Designing a minibinder for a Secundilactobacillus oryzae acetyltransferase

Target acetyltransferase sequence: MTSQVLGIVLRKTGELIGCVGLYERMQDSGEPDANGRELGYMLSESAWSNGYMTEATAAIIRFAFEELRLERLYASCFEENLASMRILEKNGFQFVGQMTHSPIALFQPGQTEFFFELAFSDWQKSEKH

Starting binder sequence: MIQGDRFVLALEERAKDGGSEESRDLARKLNALRTKKEIDIYPPSRDELAYMVQQYRNGRFAQ

Modelled complex:
Amino acid sequence: MTSQVLGIVLRKTGELIGCVGLYERMQDSGEPDANGRELGYMLSESAWSNGYMTEATAAIIRFAFEELRLERLYASCFEENLASMRILEKNGFQFVGQMTHSPIALFQPGQTEFFFELAFSDWQKSEKH
Amino acid sequence: MIQGDRFVLALEERAKDGGSEESRDLARKLNALRTKKEIDIYPPSRDELAYMVQQYRNGRFAQ
């Protein structure tokens, strides 16, 4: 079991505008993380800034903590991606670090990636308020 | 392997599998919990997964 992925559809039009998912996180040991998952998503340009992804992300976070009983979620975005950073912030993710990819990297050379985490305990506290 | 592309790789792997009962159960639970206004959340077909990967690679969808 490596991932759960759901499509996001505009109810009014039936248009598939994006997806959200949880996928397997590999630890430095090479073993999958049994208590944590990465969160990922993508959205069409036309759907940005409407709150759709924030709502869809909140729903899959609740599933991750309440149904899958995970302890922590992980996410990342590149530093220029302000919309993604805002979605993570609105859902309570905390910045925990960054790395800058090598200028000769195959993927995203020279780009800085920001890393975020959300602990179950912090999420649970925010839900009680 | 670069962290930022891991979700796209997961979508490609799901497209090969054609979806799972686990994903359908997730969709039912999420719709019962959250989607109240303008969106529905549902398990995508294999073709829809491939379409989304294509839209990402063409720059029409973004993370």

Every structure, and every gain, loss or lack of change described here, is computed rather than measured.

1. The binder's strand residue Tyr42 pairs its backbone with target Gly7 and packs against Gly7, Val9 and Leu16. What does the swap Y42I do? The modelled interface improves, and this variant becomes the baseline. Ile42 keeps the pairing and the Gly7 and Val9 packing but gives up Leu16. Its β-branched side chain may suit the strand better.

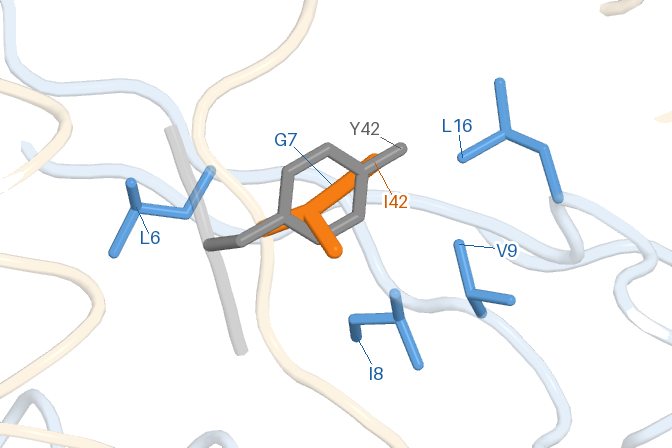
Y42I in close-up, with the old side chain gray, the new one orange, and target residues, including Gly7, Val9 and Leu16, blue. These views use one predicted model apiece and draw its polar contacts as dashes; a bond that most other predictions lack is treated as absent in the text.

2. Binder Leu30, in the second helix, touches target Leu6, Ala59 and Ile60, while strand residue Ile39 touches target Ile8, Leu10 and Tyr52. How does L30M/I39E fare? Predicted affinity is far lower. The variant cannot be placed reliably, so its contacts are unknown. A charge among nonpolar neighbours could be costly, but either swap may be responsible.

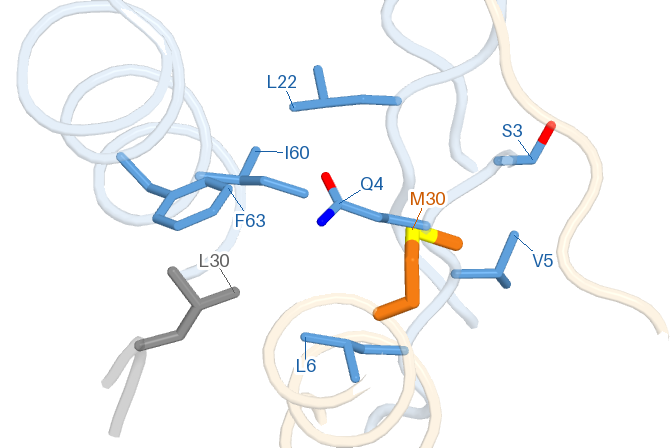
L30M overlaid on the baseline's pose, near target Leu6, Ile60 and Phe63.

3. In the binder's third helix, Tyr56 rests on target Met42 and Phe107. What follows from Y56S? The variant is a poorer predicted binder. Ser56 retains Met42 but loses Phe107, suggesting that the ring's reach across both hydrophobic side chains is useful.

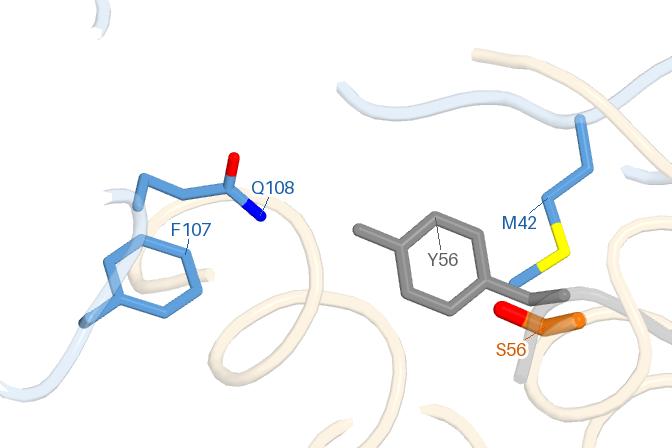
Y56S with target Met42, Phe107 and Gln108.

4. Binder Leu30 packs against target Leu6, Ala59 and Ile60, and Ile42 against target Gly7 and Val9. What is the effect of L30F/I42A? The modelled interface deteriorates sharply. Phe30 trades Ala59 for Phe63, while Ala42 keeps only its backbone pairing. Lost strand packing and an awkwardly bulky ring are both plausible causes.

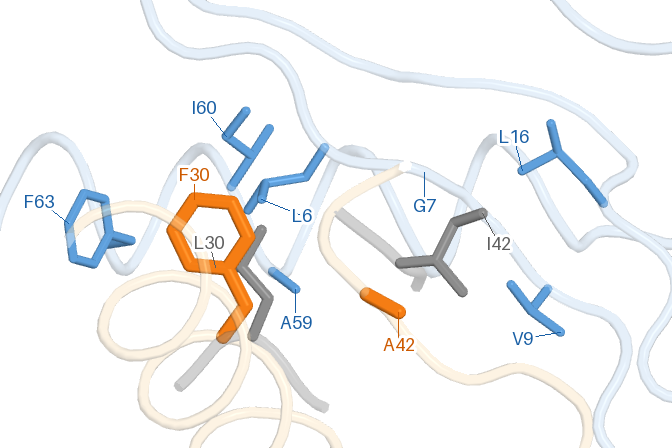
L30F/I42A with target Leu6, Gly7, Val9, Ala59, Ile60 and Phe63.

5. The binder's loop residue Leu33 contacts target Ala59 and Arg62, and Tyr51, in its third helix, contacts target Leu16. How does L33H/Y51L compare with the baseline? It is predicted to impair binding. His33 holds only Arg62, and Leu51 has no lasting contact. Each swap sheds nonpolar packing, so either could explain the decline.

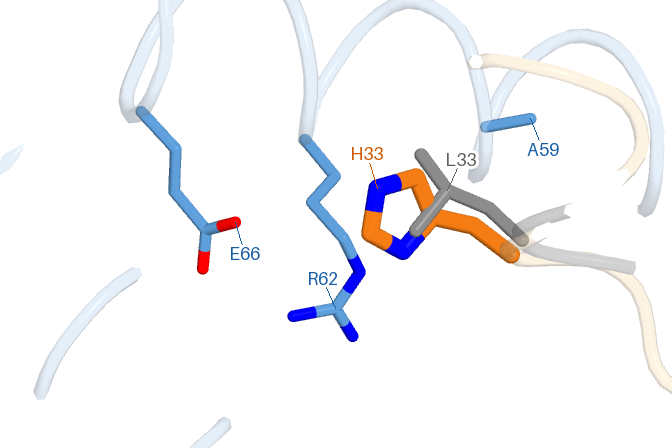
L33H with target Ala59, Arg62 and Glu66.

6. Ala10, in the binder's first helix, touches target Tyr23, and binder Ile39 touches target Ile8, Leu10 and Tyr52. What comes of A10R/I39Y? Predicted affinity is about the same, and the baseline stands. Arg10 adds a hydrogen bond to the backbone of target Glu24, while Tyr39 loses Leu10 and bonds to target Glu55. These polar bonds may merely repay the cost of displacing water.

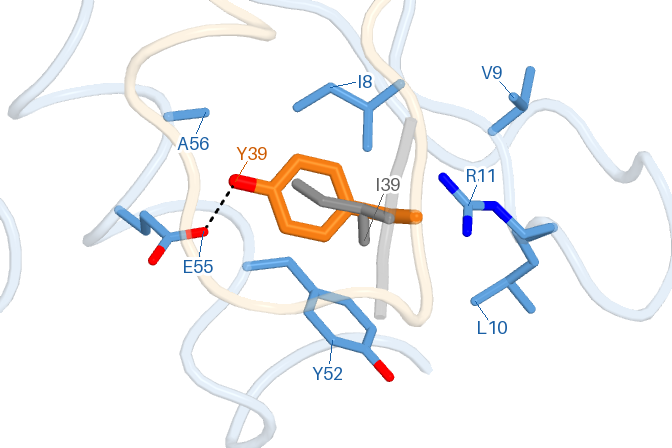
I39Y with target Ile8, Leu10, Tyr52 and Glu55.

7. Binder Leu30 sits against target Leu6, Ala59 and Ile60, and Pro44, just past the strand, against target Val5 and Leu6. What happens with L30F/P44N? The variant is a much poorer predicted binder. Phe30 again trades Ala59 for Phe63, and Asn44 hydrogen-bonds to the backbone of target Val5 and Gly7. Phe30 is suspect, being shared with variant 4, but losing proline's rigidity could also hurt.

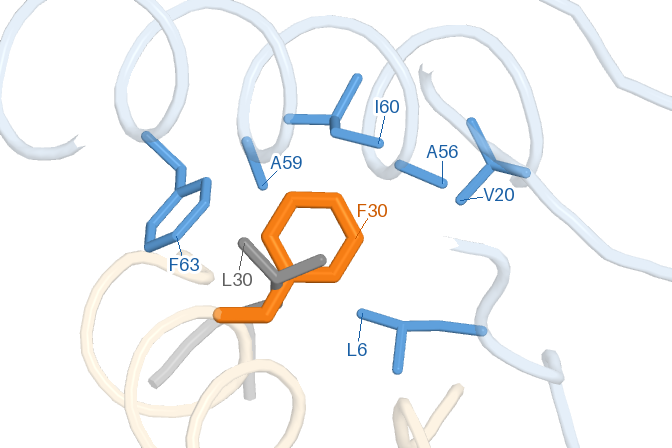
L30F with target Leu6, Ala59, Ile60 and Phe63.

8. Near the binder's C-terminus, Ala62 pairs its backbone with target Leu43. What does A62K do? The modelled interface is essentially no better or worse, so the swap is dropped. Lys62 keeps the pairing, packs against target Glu45 and Trp48, and forms a salt bridge with Glu45. Such bridges often add little when exposed to water, which may apply here.

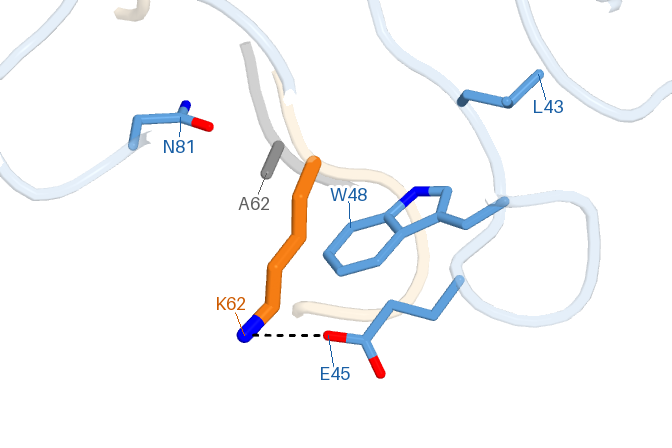
A62K with target Leu43, Glu45 and Trp48.

9. Binder Pro44 touches target Val5 and Leu6, while Phe61, in the binder's tail, nestles among target Ile17, Gly18, Met42, Leu43 and Ser44. How does P44E/F61I fare? It is predicted to impair binding severely. Glu44 only grazes proline's partners, and Ile61 loses Ile17 and Gly18. Both sites probably lose useful packing, though their shares cannot be separated.

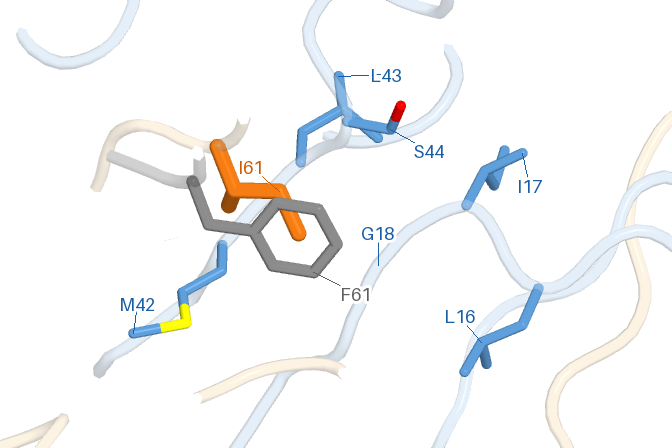
F61I with target Ile17, Gly18, Met42, Leu43 and Ser44.

10. Binder Ala10 meets target Tyr23, and Met52, in the third helix, meets target Leu16 and Cys19. What results from A10H/M52L? Predicted affinity hardly moves, and neither swap is kept. His10 adds target Val5 and a hydrogen bond to Ser3, while Leu52 keeps methionine's partners and adds Gly18. Leucine looks like a fair hydrophobic substitute, unless the two effects cancel.

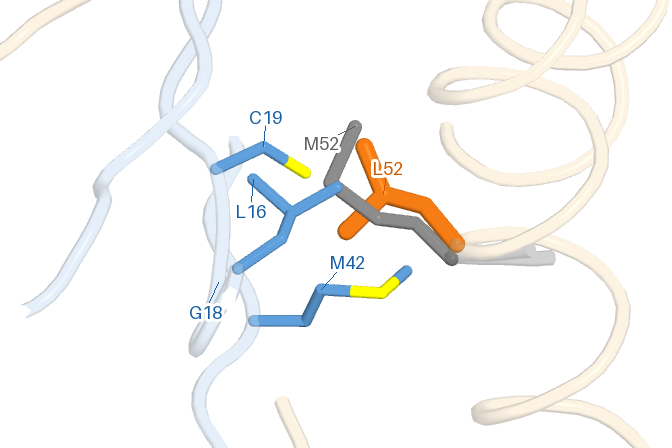
M52L with target Leu16, Gly18 and Cys19.

11. The binder's loop residue Glu38 pairs its backbone with target Arg11 and packs against Tyr52. What is the effect of E38T? The variant is a comparable predicted binder, and the baseline stays. Thr38 preserves those contacts and hydrogen-bonds to target Glu55. Nearby, binder Lys37 loses its bond to Arg11 and Ile39 loses target Leu10, perhaps offsetting the gain.

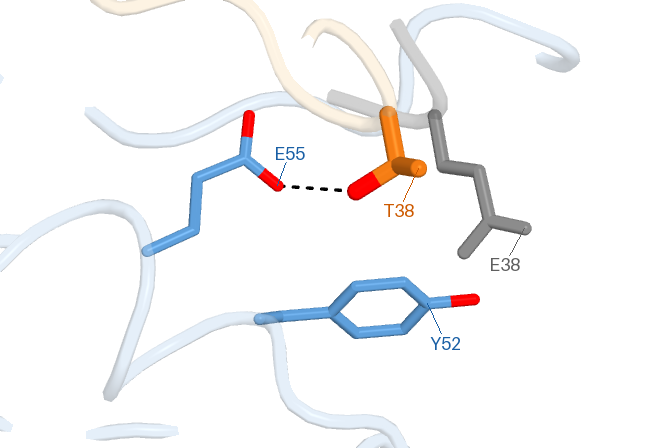
E38T with target Tyr52 and Glu55.

12. Gln3, in the binder's opening loop, only brushes target Glu113 and Phe115. What follows from Q3N? The modelled interface is effectively unchanged, and the swap is set aside. The shorter Asn3 has no persistent contact, but there was probably little to lose.

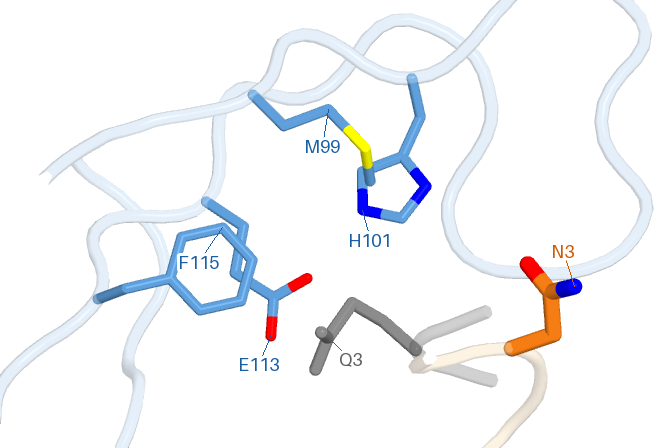
Q3N with target Glu113 and Phe115.

13. Leu26, in the binder's second helix, touches target Gln4, Leu6 and Phe63, while loop residue Lys36 packs against target Glu55 and bonds to it through the backbone. How does L26M/K36V compare? Predicted affinity is higher, making this the baseline. Met26 additionally reaches target Leu22 and Ile60, and Val36 keeps the Glu55 packing without the bond. Flexible methionine may fill this hydrophobic patch better, though neither swap is tested alone.

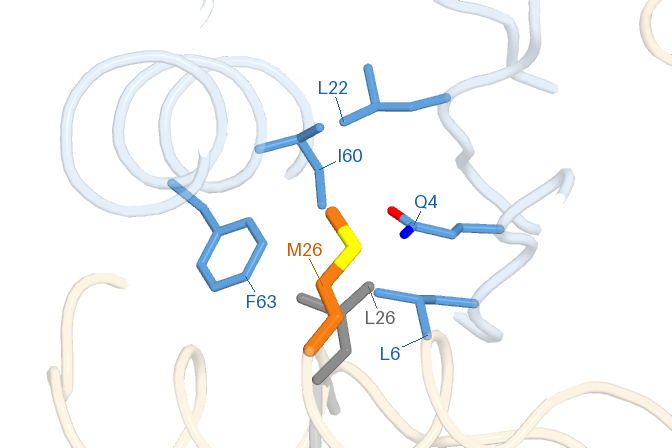
L26M with target Gln4, Leu6, Leu22, Ile60 and Phe63.

14. Binder Ala27, in the second helix, scarcely reaches target Leu6, and Ile42 covers target Gly7 and Val9. What comes of A27I/I42Y? The modelled interface deteriorates greatly. Ile27 finds no stable partner, while Tyr42 makes the same contacts as isoleucine. These contacts do not explain so large a drop. Its direction agrees with variant 1, but Ile27 may contribute too.

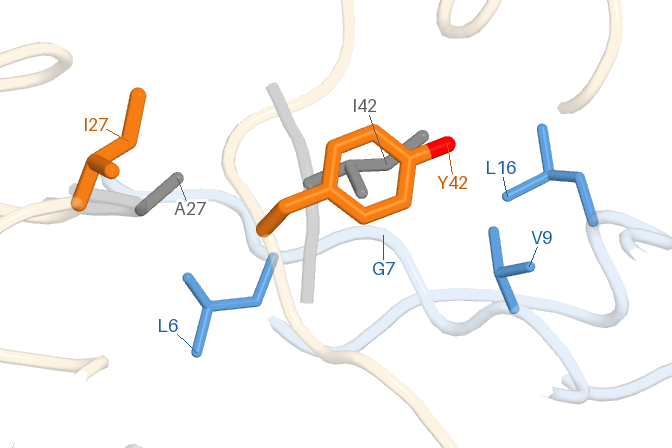
A27I/I42Y with target Leu6, Gly7, Val9 and Leu16.

15. Glu48, in the binder's third helix, leans on target Leu16. What does the charge reversal E48K do? It is predicted to impair binding. Lys48 still touches Leu16, so the contacts leave the result unexplained. Longer-range electrostatics or charge pairing within the binder could be involved.

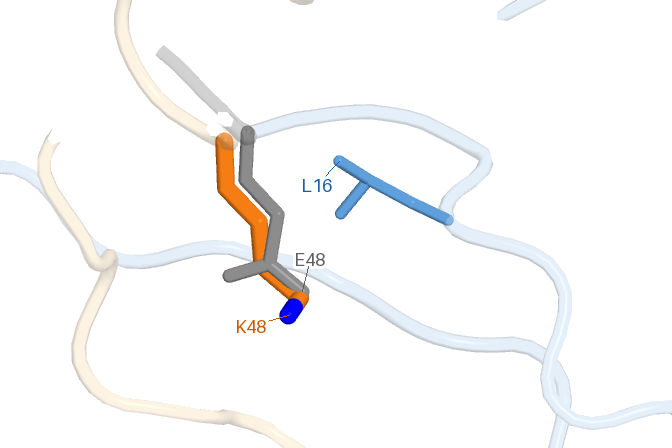
E48K with target Leu16.

16. Binder Ala10 now only skims target Ser3, Val5 and Tyr23. Binder Glu38 contacts target Arg11, Tyr52 and Glu55, with its negative charge close to that of Glu55. What happens with A10V/E38T? The variant is a better predicted binder and becomes the baseline. Val10 packs against Tyr23, and Thr38 replaces the likely repulsion with a side-chain hydrogen bond to Glu55. E38T alone was neutral, which hints that valine matters, but that test used an earlier baseline, so the credit remains uncertain.

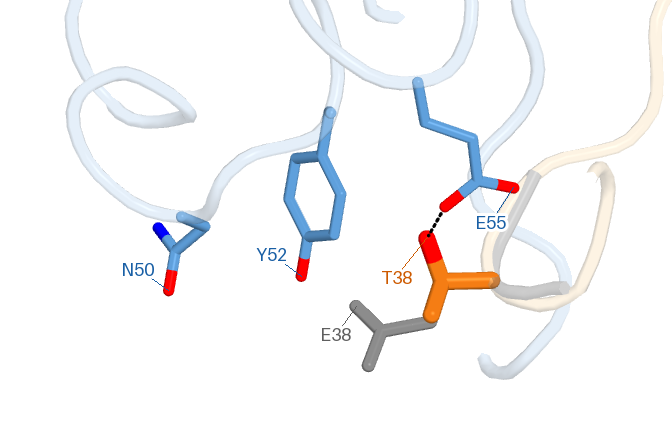
E38T with target Asn50, Tyr52 and Glu55.

17. Binder Val36 bonds through its backbone to target Arg11, and Ile42 packs against target Gly7 and Val9. How does V36A/I42F fare? Predicted affinity is much lower. Ala36 touches target Glu55 instead of Arg11, and Phe42 adds target Ile8 and Leu16. Despite its wider reach, the ring may suit the strand less well than isoleucine, as variant 1 suggests for tyrosine. The loop swap could also be responsible.

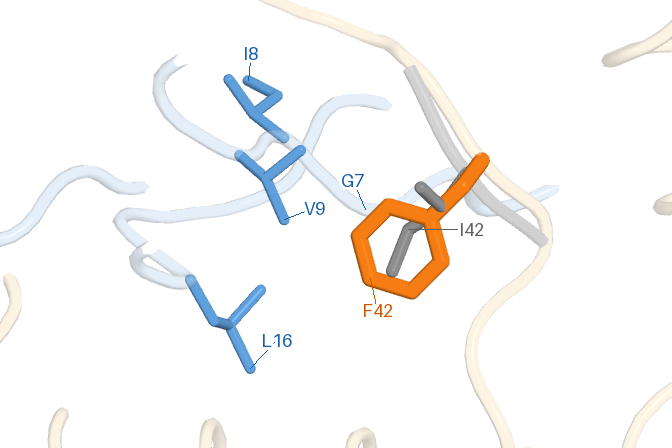
I42F with target Gly7, Ile8, Val9 and Leu16.

The best design overall is variant 16, which carries A10V/L26M/K36V/E38T/Y42I. It is a far better predicted binder than the starting design, and its interface is modelled with confidence.

Final binder sequence: MIQGDRFVLVLEERAKDGGSEESRDMARKLNALRTVKTIDIIPPSRDELAYMVQQYRNGRFAQ

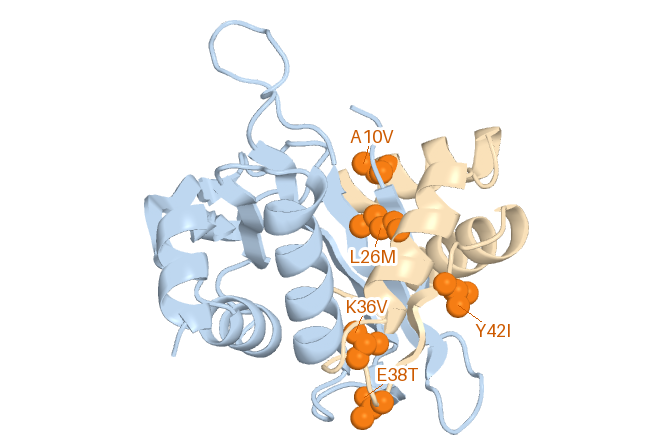
The whole final complex, with the target pale blue, the binder pale orange and side chains that differ from the start as orange spheres.

The predictions favor a binder that pairs its backbone with target Gly7, Val9 and Arg11, using binder positions 42, 40 and 38. At 42 they prefer compact, β-branched isoleucine. It beats tyrosine directly, and variants carrying alanine or phenylalanine there fare badly, albeit alongside other swaps. Next door, binder Asp40 forms a salt bridge with Arg11, and neutral Thr38 offers a hydrogen bond to target Glu55.

Around this strand, the predictions favor well-fitted hydrophobic side chains. Binder Met26, Leu30 and Leu33 cover the patch of target Leu6, Ala59, Ile60 and Phe63, with Ile39 on target Ile8 and Tyr52, and Pro44 on target Val5 and Leu6. Binder Phe7, never varied, and Val10 meet target Tyr23, while Tyr51 and Met52 meet target Leu16. The rings of binder Tyr56 and Phe61 lie against target Met42, and the tail pairs its backbone with target Leu43 and Glu45.

The clearest swaps to avoid are serine at binder position 56 and lysine at 48, each predicted to impair binding on its own. Paired swaps also caution against phenylalanine at 30, glutamate at 39, replacing Pro44 and shrinking Phe61. Extra hydrogen bonds or salt bridges alone bring no dependable predicted gain.